The starting design is a helical minibinder of 65 residues that rests mainly its first two helices against a bacterial GAF domain-containing protein.

Target sequence: MSPEELSYLIPEDVLARLREVASAPNAKERLPFEVVHILKNNYPYYDWVGIYNLEEDDTLVLGPFLGKPSPHTRIKTDSGICGAAVREEQTIIIDDVNADPRYLACSLETKSEIVVPIFKNGVVVGEIDIDSHKHAAFTEVDRKLLEEIAVILSQVY

Starting binder sequence: MEDLFENYKEYAENNPMFAKYGAKSAVKDLRGKTTPEDIEEYEYYLELLKELLTPEEFEEFIASL

The binder's first helix lies along a target strand and the following loop, from Leu62 to Thr73. Its second helix covers that strand and target Phe33, while its third reaches target Pro69. All structures and binding changes here are computed by a structure prediction model, not measured. Each round edits the incumbent, the best binder so far.

## Round 1: Positions 8, 18, 26 and 42

Binder Tyr8 rests on target Phe65 and Pro69, Phe18 on target Phe33, Gly63 and Pro64, and Ala26 on target Pro69. Binder Tyr42 has no consistent partner. What are Tyr8→Phe, Phe18→Lys, Ala26→Gly and Tyr42→Met together likely to do to binding?

Prediction: Likely diminish it. No reliable bound arrangement emerges. Placing lysine's charge on a nonpolar patch may be costly, though no edit is isolated.

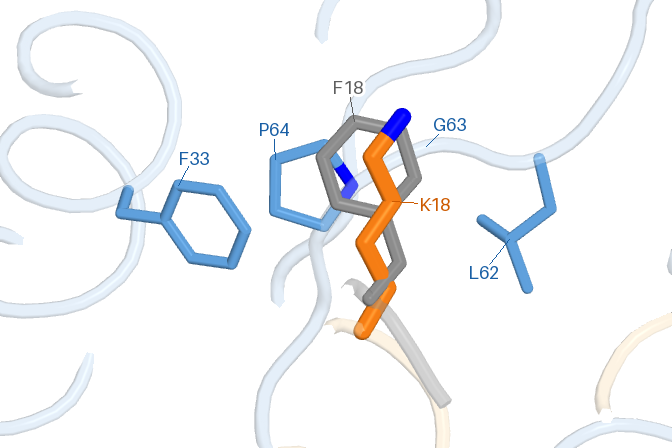
Phe18→Lys near target Phe33, Gly63 and Pro64, with the old side chain gray, the new one orange and target residues blue. Here and below, any dashes link polar atoms that lie close in one sampled model; the text counts only contacts that most of the models share.

## Round 2: Position 18

Binder Phe18, in the second helix, covers target Phe33, Gly63 and Pro64. What's the binding outcome of Phe18→Tyr?

Prediction: An improvement, and this variant becomes the incumbent. Tyr18 keeps the same partners, while binder Tyr11 gains a hydrogen bond to the backbone of target Leu62. Tyrosine preserves the aromatic packing, and its hydroxyl may subtly adjust how neighboring side chains sit.

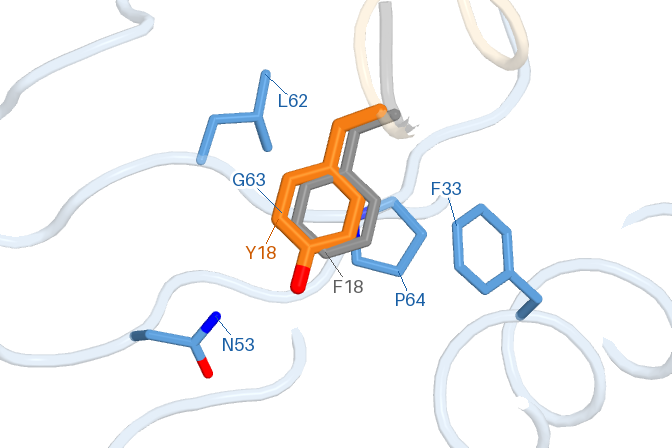
Phe18→Tyr beside target Phe33, Leu62, Gly63 and Pro64.

## Round 3: Positions 7, 8, 21 and 25

Binder Asn7 hydrogen-bonds to target Thr73 and the Pro71 backbone, and Tyr8 meets target Phe65. Binder Tyr21 covers target Phe33 and Pro64 through Leu66, while Ser25 grazes target Leu66 and Gly67. If we introduce Asn7→Asp, Tyr8→Asp, Tyr21→Arg and Ser25→Asn, should we expect the binder to improve?

Prediction: No, expect a steep decline. The binder's placement becomes uncertain, plausibly because charged groups replace rings over a nonpolar surface.

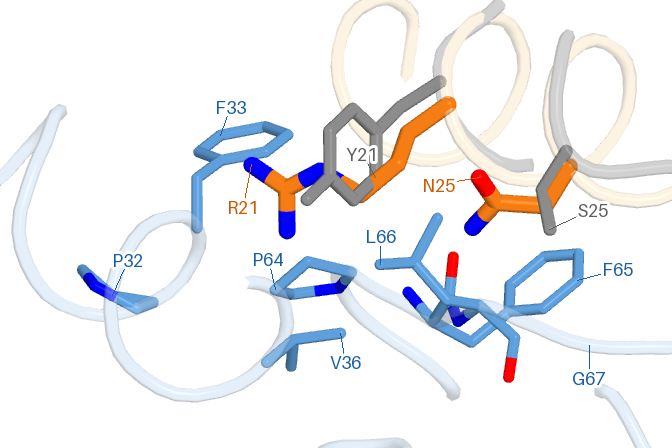
Tyr21→Arg and Ser25→Asn, overlaid on the earlier pose, near target Phe33, Leu66 and Gly67.

## Round 4: Positions 7, 11, 26 and 45

Binder Tyr11 lies against target Leu62, Phe65 and Thr73 and hydrogen-bonds to the strand's backbone. Binder Asn7 bonds to target Pro71 and Thr73, while Ala26 and Tyr45 touch target Pro69. Does combining Asn7→Trp, Tyr11→Ser, Ala26→Tyr and Tyr45→Val sacrifice binding strength?

Prediction: Yes, much of the predicted strength is sacrificed. There is no dependable complex to inspect, but serine could leave a gap while the new rings crowd the target loop.

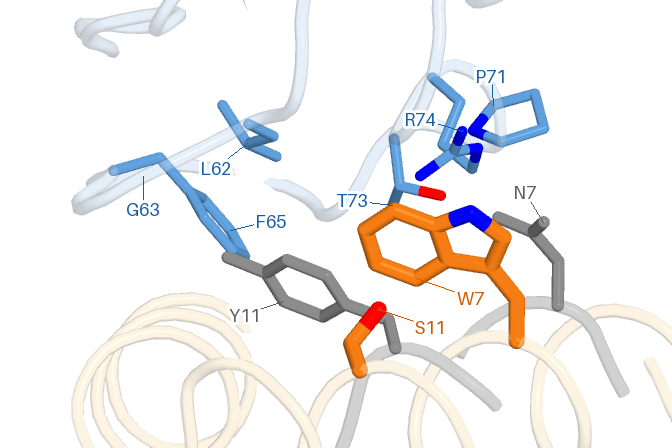
Asn7→Trp and Tyr11→Ser, overlaid on the earlier pose, near target Leu62, Phe65, Pro71 and Thr73.

## Round 5: Position 11

Binder Tyr11 combines packing against target Leu62, Phe65 and Thr73 with hydrogen bonds to the backbone of target Leu62 and Gly63. Which label fits Tyr11→Met: beneficial, detrimental, or neutral?

Prediction: Strongly detrimental. The model cannot place the binder with confidence. Methionine is hydrophobic too, so the site probably needs the ring's shape, its hydrogen bonding, or both.

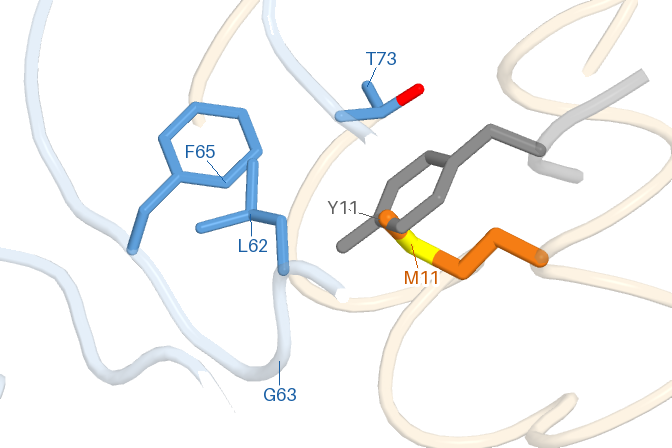
Tyr11→Met among target Leu62, Gly63, Phe65 and Thr73.

## Round 6: Position 7

The amide of binder Asn7 sits by the target loop, where the residue hydrogen-bonds to Thr73 and the Pro71 backbone. What's Asn7→Glu likely to do to binding?

Prediction: Likely diminish it sharply. No convincing complex results. Glutamate is longer and charged, and its side chain cannot donate a hydrogen bond to a backbone carbonyl, which may break this attachment.

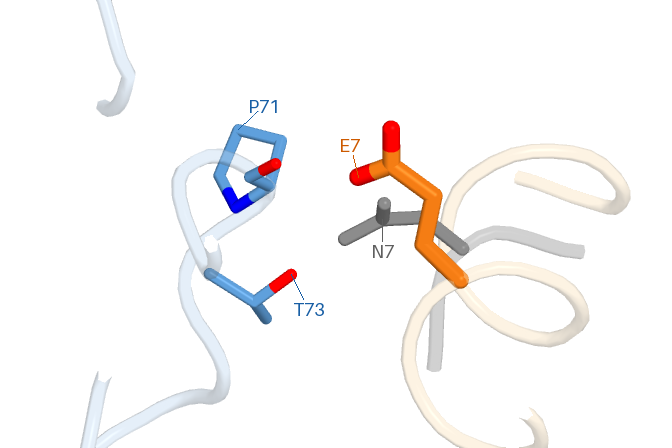
Asn7→Glu beside target Pro71 and Thr73.

## Round 7: Position 4

Binder Leu4, early in the first helix, leans on target Pro71. What's the binding outcome of Leu4→Tyr?

Prediction: A large reduction. The bound geometry is unresolved, but a long, rigid ring may fit this loop less well than compact leucine.

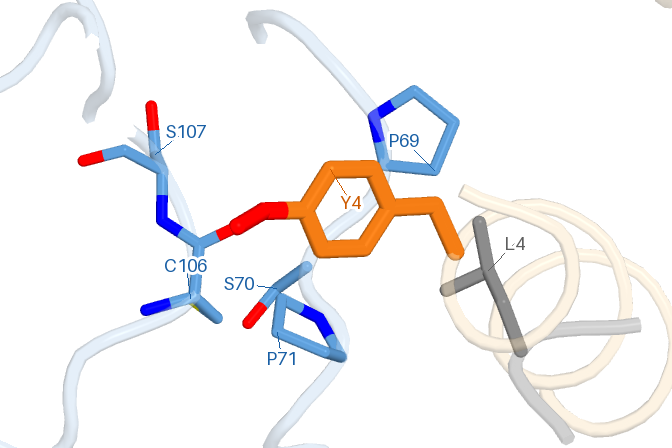
Leu4→Tyr near target Pro69, Ser70 and Pro71.

## Round 8: Position 7 again

Binder Asn7 links the first helix to target Pro71 and Thr73. If we introduce Asn7→Gly, should we expect the binder to improve?

Prediction: No, expect a decline, though a milder one than with glutamate. Placement is again doubtful. Glycine adds neither bulk nor charge, suggesting that the amide itself matters, although a loosened helix could also contribute.

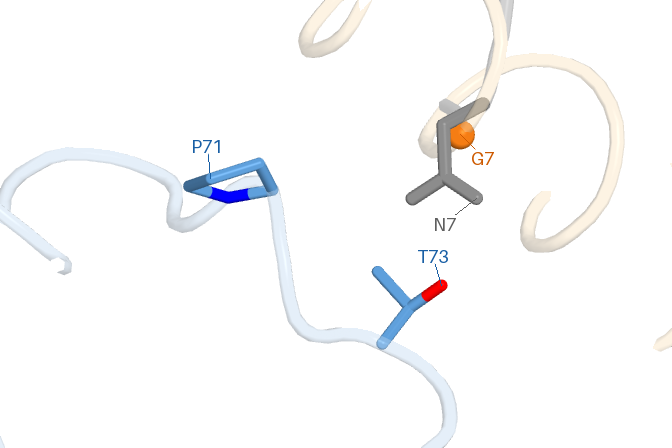
Asn7→Gly facing target Pro71 and Thr73.

## Round 9: Position 8

Binder Tyr8 contacts target Phe65 from within the first helix. Does Tyr8→Pro sacrifice binding strength?

Prediction: Yes, a great deal of expected strength is lost, with no trustworthy bound structure. Proline lacks the backbone hydrogen a helix needs and probably distorts the segment carrying binder Asn7 and Tyr11.

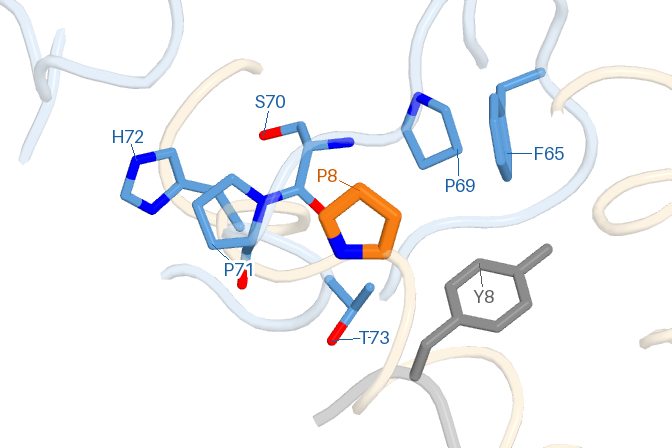
Tyr8→Pro, overlaid on the earlier pose, near target Phe65 and Pro69.

## Round 10: Position 22

Binder Gly22, in the second helix, just brushes target Phe65. Is Gly22→Ala beneficial, detrimental, or neutral?

Prediction: Severely detrimental. The model finds no clear docking arrangement. Alanine normally favors helices, so a likely explanation is that even a methyl group crowds this close approach to the target strand.

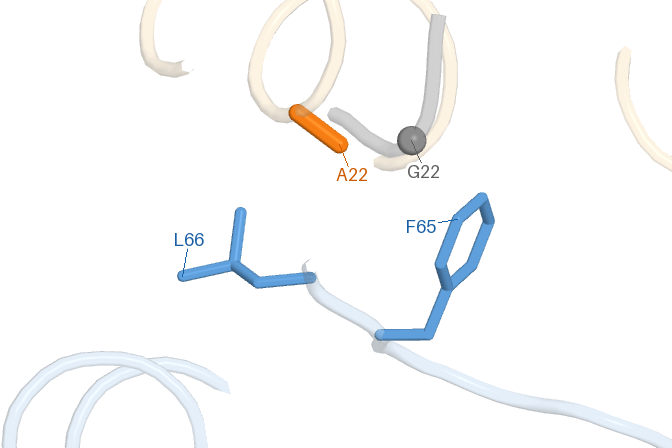
Gly22→Ala next to target Phe65 and Leu66.

## Round 11: Positions 11, 21, 41 and 45

Binder Tyr11 bonds to the target strand, and Tyr21 covers target Phe33 and Pro64 through Leu66. Binder Glu41 skims target Lys68, and Tyr45 rests on target Pro69. What are Tyr11→Trp, Tyr21→Trp, Glu41→Phe and Tyr45→Ile likely to do to binding?

Prediction: Likely diminish it. Trp11 keeps its packing and the bond to target Leu62 but loses that to Gly63. Trp21 meets target Phe33, Val36, His37 and Leu66, and Phe41 lies against target Lys68. Ile45 hardly reaches target Pro69, which also loses binder Ala26. The new contacts apparently fail to repay those lost.

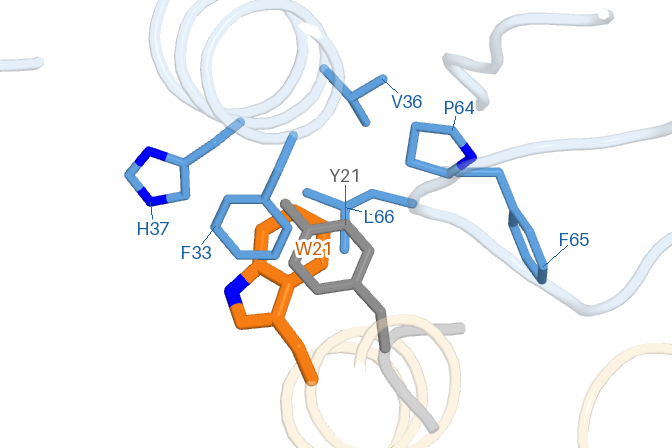
Tyr21→Trp near target Phe33, Val36, His37 and Leu66.

## Round 12: Positions 2, 8, 23 and 26

Binder Tyr8 touches target Phe65, and Ala26 touches target Pro69. Binder Glu2 and Ala23 make no lasting contact. What's the binding outcome of Glu2→Lys, Tyr8→Met, Ala23→Ile and Ala26→Gly?

Prediction: A large improvement, and all four edits pass into the new incumbent. Met8 spans target Phe65 and Pro69, Ile23 grazes target Phe65, and Gly26 skims target Gly67 through Pro69. Lys2 finds no regular partner. Binder Leu30 now meets target Lys68, although the hydrogen bonds to target Thr73 and Leu62 disappear.

Flexible methionine and tiny glycine may let the helices settle more snugly around the loop. No edit earns individual credit, and Ala26→Gly also belongs to the losing set in round 1.

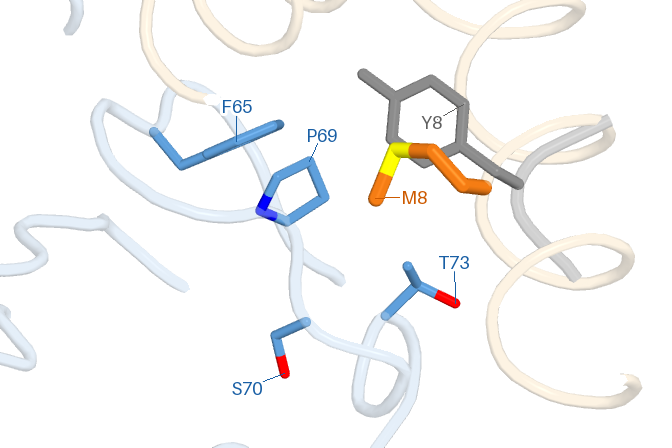
Tyr8→Met beside target Phe65 and Pro69.

## Round 13: Positions 8, 11, 18 and 22

Binder Met8 and Tyr11 share target Phe65, Tyr18 covers target Phe33, Gly63 and Pro64, and Gly22 skims target Phe65 through Gly67. Should we expect Met8→Tyr, Tyr11→Asp, Tyr18→Phe and Gly22→Ala to improve the binder?

Prediction: No, expect a major decline, with no secure placement. Two edits merely restore starting residues, so rounds 5 and 10 make the changes at 11 and 22 the likelier causes.

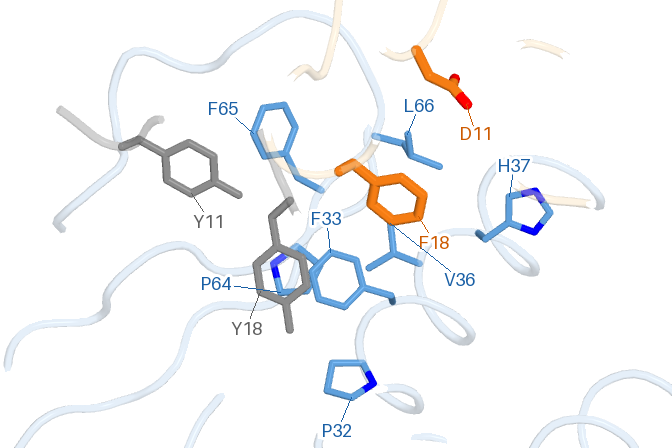
Tyr18→Phe and Tyr11→Asp, shown with target Phe33, Pro64 and Phe65.

## Round 14: Positions 4, 18, 21 and 29

Binder Leu4 contacts target Ser70 and Pro71, while Tyr18 and Tyr21 share target Phe33. Binder Asp29 lightly touches target Lys40, Asp47, Gly67 and Lys68. Do Leu4→Tyr, Tyr18→Gln, Tyr21→Met and Asp29→Leu sacrifice binding strength?

Prediction: Yes, modelled strength falls sharply. Tyr4 keeps only target Pro71, and binder Ser25 loses target Leu66. Yet Gln18 retains its position's partners, Met21 adds target Pro64 and Leu66, and Leu29 settles against target Gly67 and Lys68. The contacts alone do not explain so large a drop.

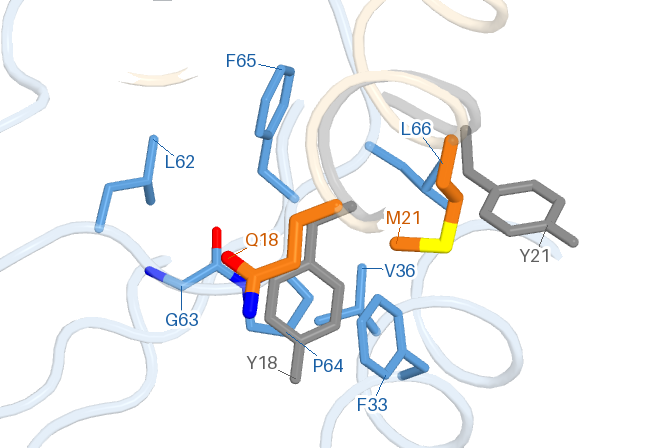
Tyr18→Gln and Tyr21→Met near target Phe33, Pro64 and Leu66.

## Round 15: Position 29

Binder Asp29 makes only glancing contact with target Lys40, Asp47, Gly67 and Lys68. Which label suits Asp29→Ser: beneficial, detrimental, or neutral?

Prediction: Neutral, so the incumbent keeps aspartate. Ser29 just reaches target Lys68, and the negative charge here appears to contribute little.

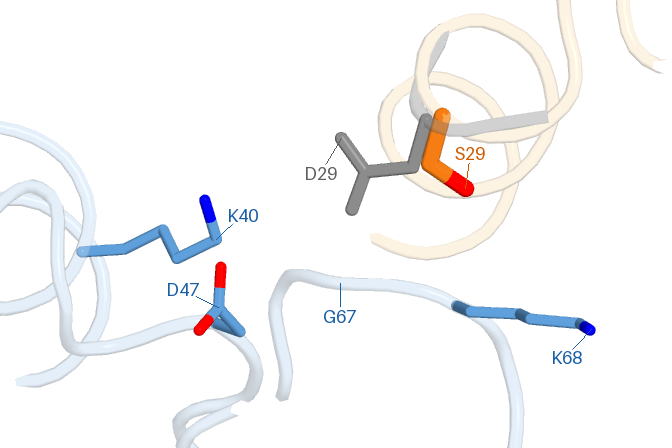
Asp29→Ser near target Lys40, Asp47, Gly67 and Lys68.

## Round 16: Positions 4, 7, 21 and 38

Binder Leu4 and Asn7 engage target Pro71, Tyr21 touches target Phe33, and Asp38 forms a salt bridge with target Lys68. What are Leu4→Phe, Asn7→Val, Tyr21→Glu and Asp38→Ile likely to do to binding?

Prediction: Likely diminish it greatly. Phe4 covers target Pro69 through Pro71, Val7 meets target Pro71 and Thr73 without hydrogen bonding, and Glu21 stays against target Phe33. Ile38 loses the salt bridge, though binder Asp29 gains one with target Lys40. Lost polar pairings and a charge beside a nonpolar ring may outweigh the gains.

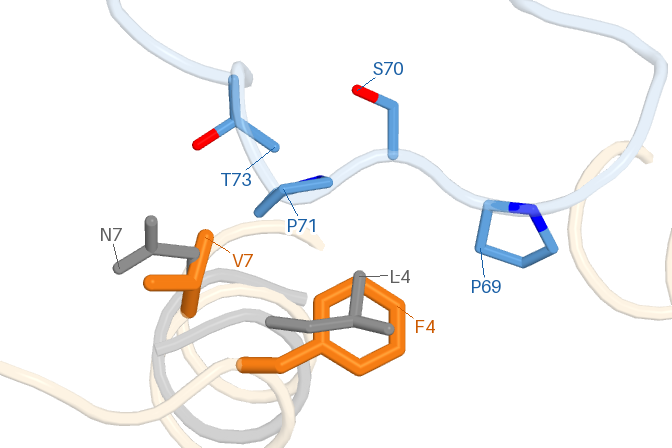
Leu4→Phe and Asn7→Val along target Pro69, Ser70, Pro71 and Thr73.

## Round 17: Positions 15, 18, 33 and 38

Binder Asn15 brushes target Leu62, and Tyr18 covers the patch around target Pro64. Binder Lys33 and Asp38 form salt bridges with target Glu109 and Lys68, respectively. What's the binding outcome of Asn15→Pro, Tyr18→Lys, Lys33→Arg and Asp38→Asn?

Prediction: A large reduction, leaving the complex poorly defined. Lysine may again suit the nonpolar patch badly, and neutral asparagine cannot preserve a salt bridge, but their effects are not separated.

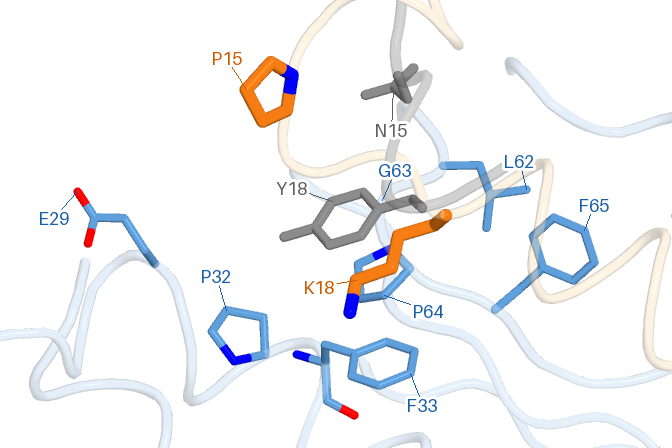
Tyr18→Lys and Asn15→Pro, overlaid on the earlier pose, near target Phe33, Leu62 and Pro64.

## Round 18: Position 58

Binder Phe58, in the fourth helix, has no persistent target contact. If we introduce Phe58→Tyr, should we expect the binder to improve?

Prediction: No, expect no meaningful change, and the incumbent stands. Tyr58 also lies outside the interface, presumably leaving its hydroxyl nothing on the target to engage.

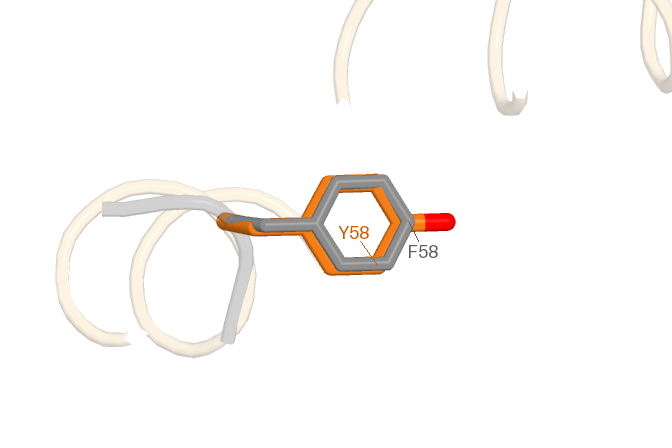
Phe58→Tyr, with no target residue close enough to draw.

## Round 19: Positions 11, 15, 18 and 30

Binder Tyr11 and Tyr18 lie on the target strand around Gly63, Asn15 grazes target Leu62, and Leu30 rests against target Lys68. Is the combination of Tyr11→Asp, Asn15→Tyr, Tyr18→Glu and Leu30→Val beneficial, detrimental, or neutral?

Prediction: Highly detrimental. No credible binding arrangement appears. Exchanging both central rings for acids probably removes packing and pushes water-loving charges against a largely nonpolar surface.

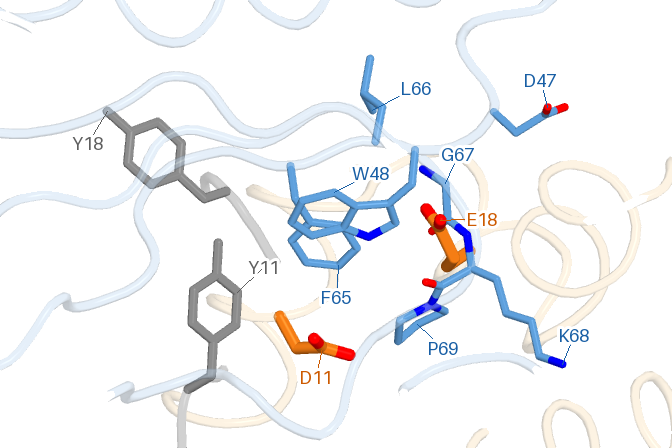
Tyr18→Glu and Tyr11→Asp, overlaid on the earlier pose, shown with target Phe65, Leu66 and Lys68.

## What the target wants

The best design is the incumbent from round 12, carrying Glu2→Lys, Tyr8→Met, Phe18→Tyr, Ala23→Ile and Ala26→Gly. It is predicted to bind far better than the start, with a confidently modelled interface.

Final binder sequence: MKDLFENMKEYAENNPMYAKYGIKSGVKDLRGKTTPEDIEEYEYYLELLKELLTPEEFEEFIASL

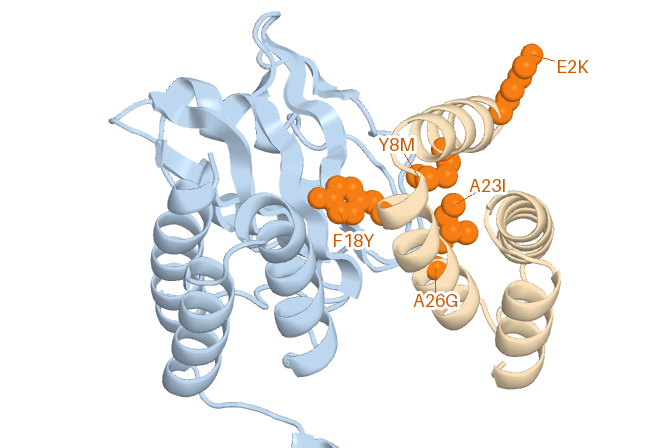
The whole final complex, with the target pale blue, the binder pale orange and side chains that differ from the start as orange spheres.

The predictions favor aromatic coverage of the target strand and neighboring Phe33. Binder Tyr11 supplies both packing and a hydrogen bond to the backbone of target Gly63, and tyrosine outperforms phenylalanine at position 18. Binder Tyr21 also meets target Phe33, though its support comes only from combined edits.

Along the target loop, they favor a compact hydrophobic residue at binder position 4, an amide at 7, and glycine at 22, where the strand ends. Met8, Ile23 and Gly26 are favored as part of a group. Around this core, binder Ser25 bonds to the backbone of target Gly67, and Tyr45 rests on target Pro69. Binder Leu30, Asp38 and Glu41 surround target Lys68 with packing and complementary charge, while binder Lys33 pairs with target Glu109.

The predictions disfavor charges in place of the central rings, proline within the first helix, extra bulk at 4 or 22, and loss of the hydrogen-bonding side chains at 7 and 11.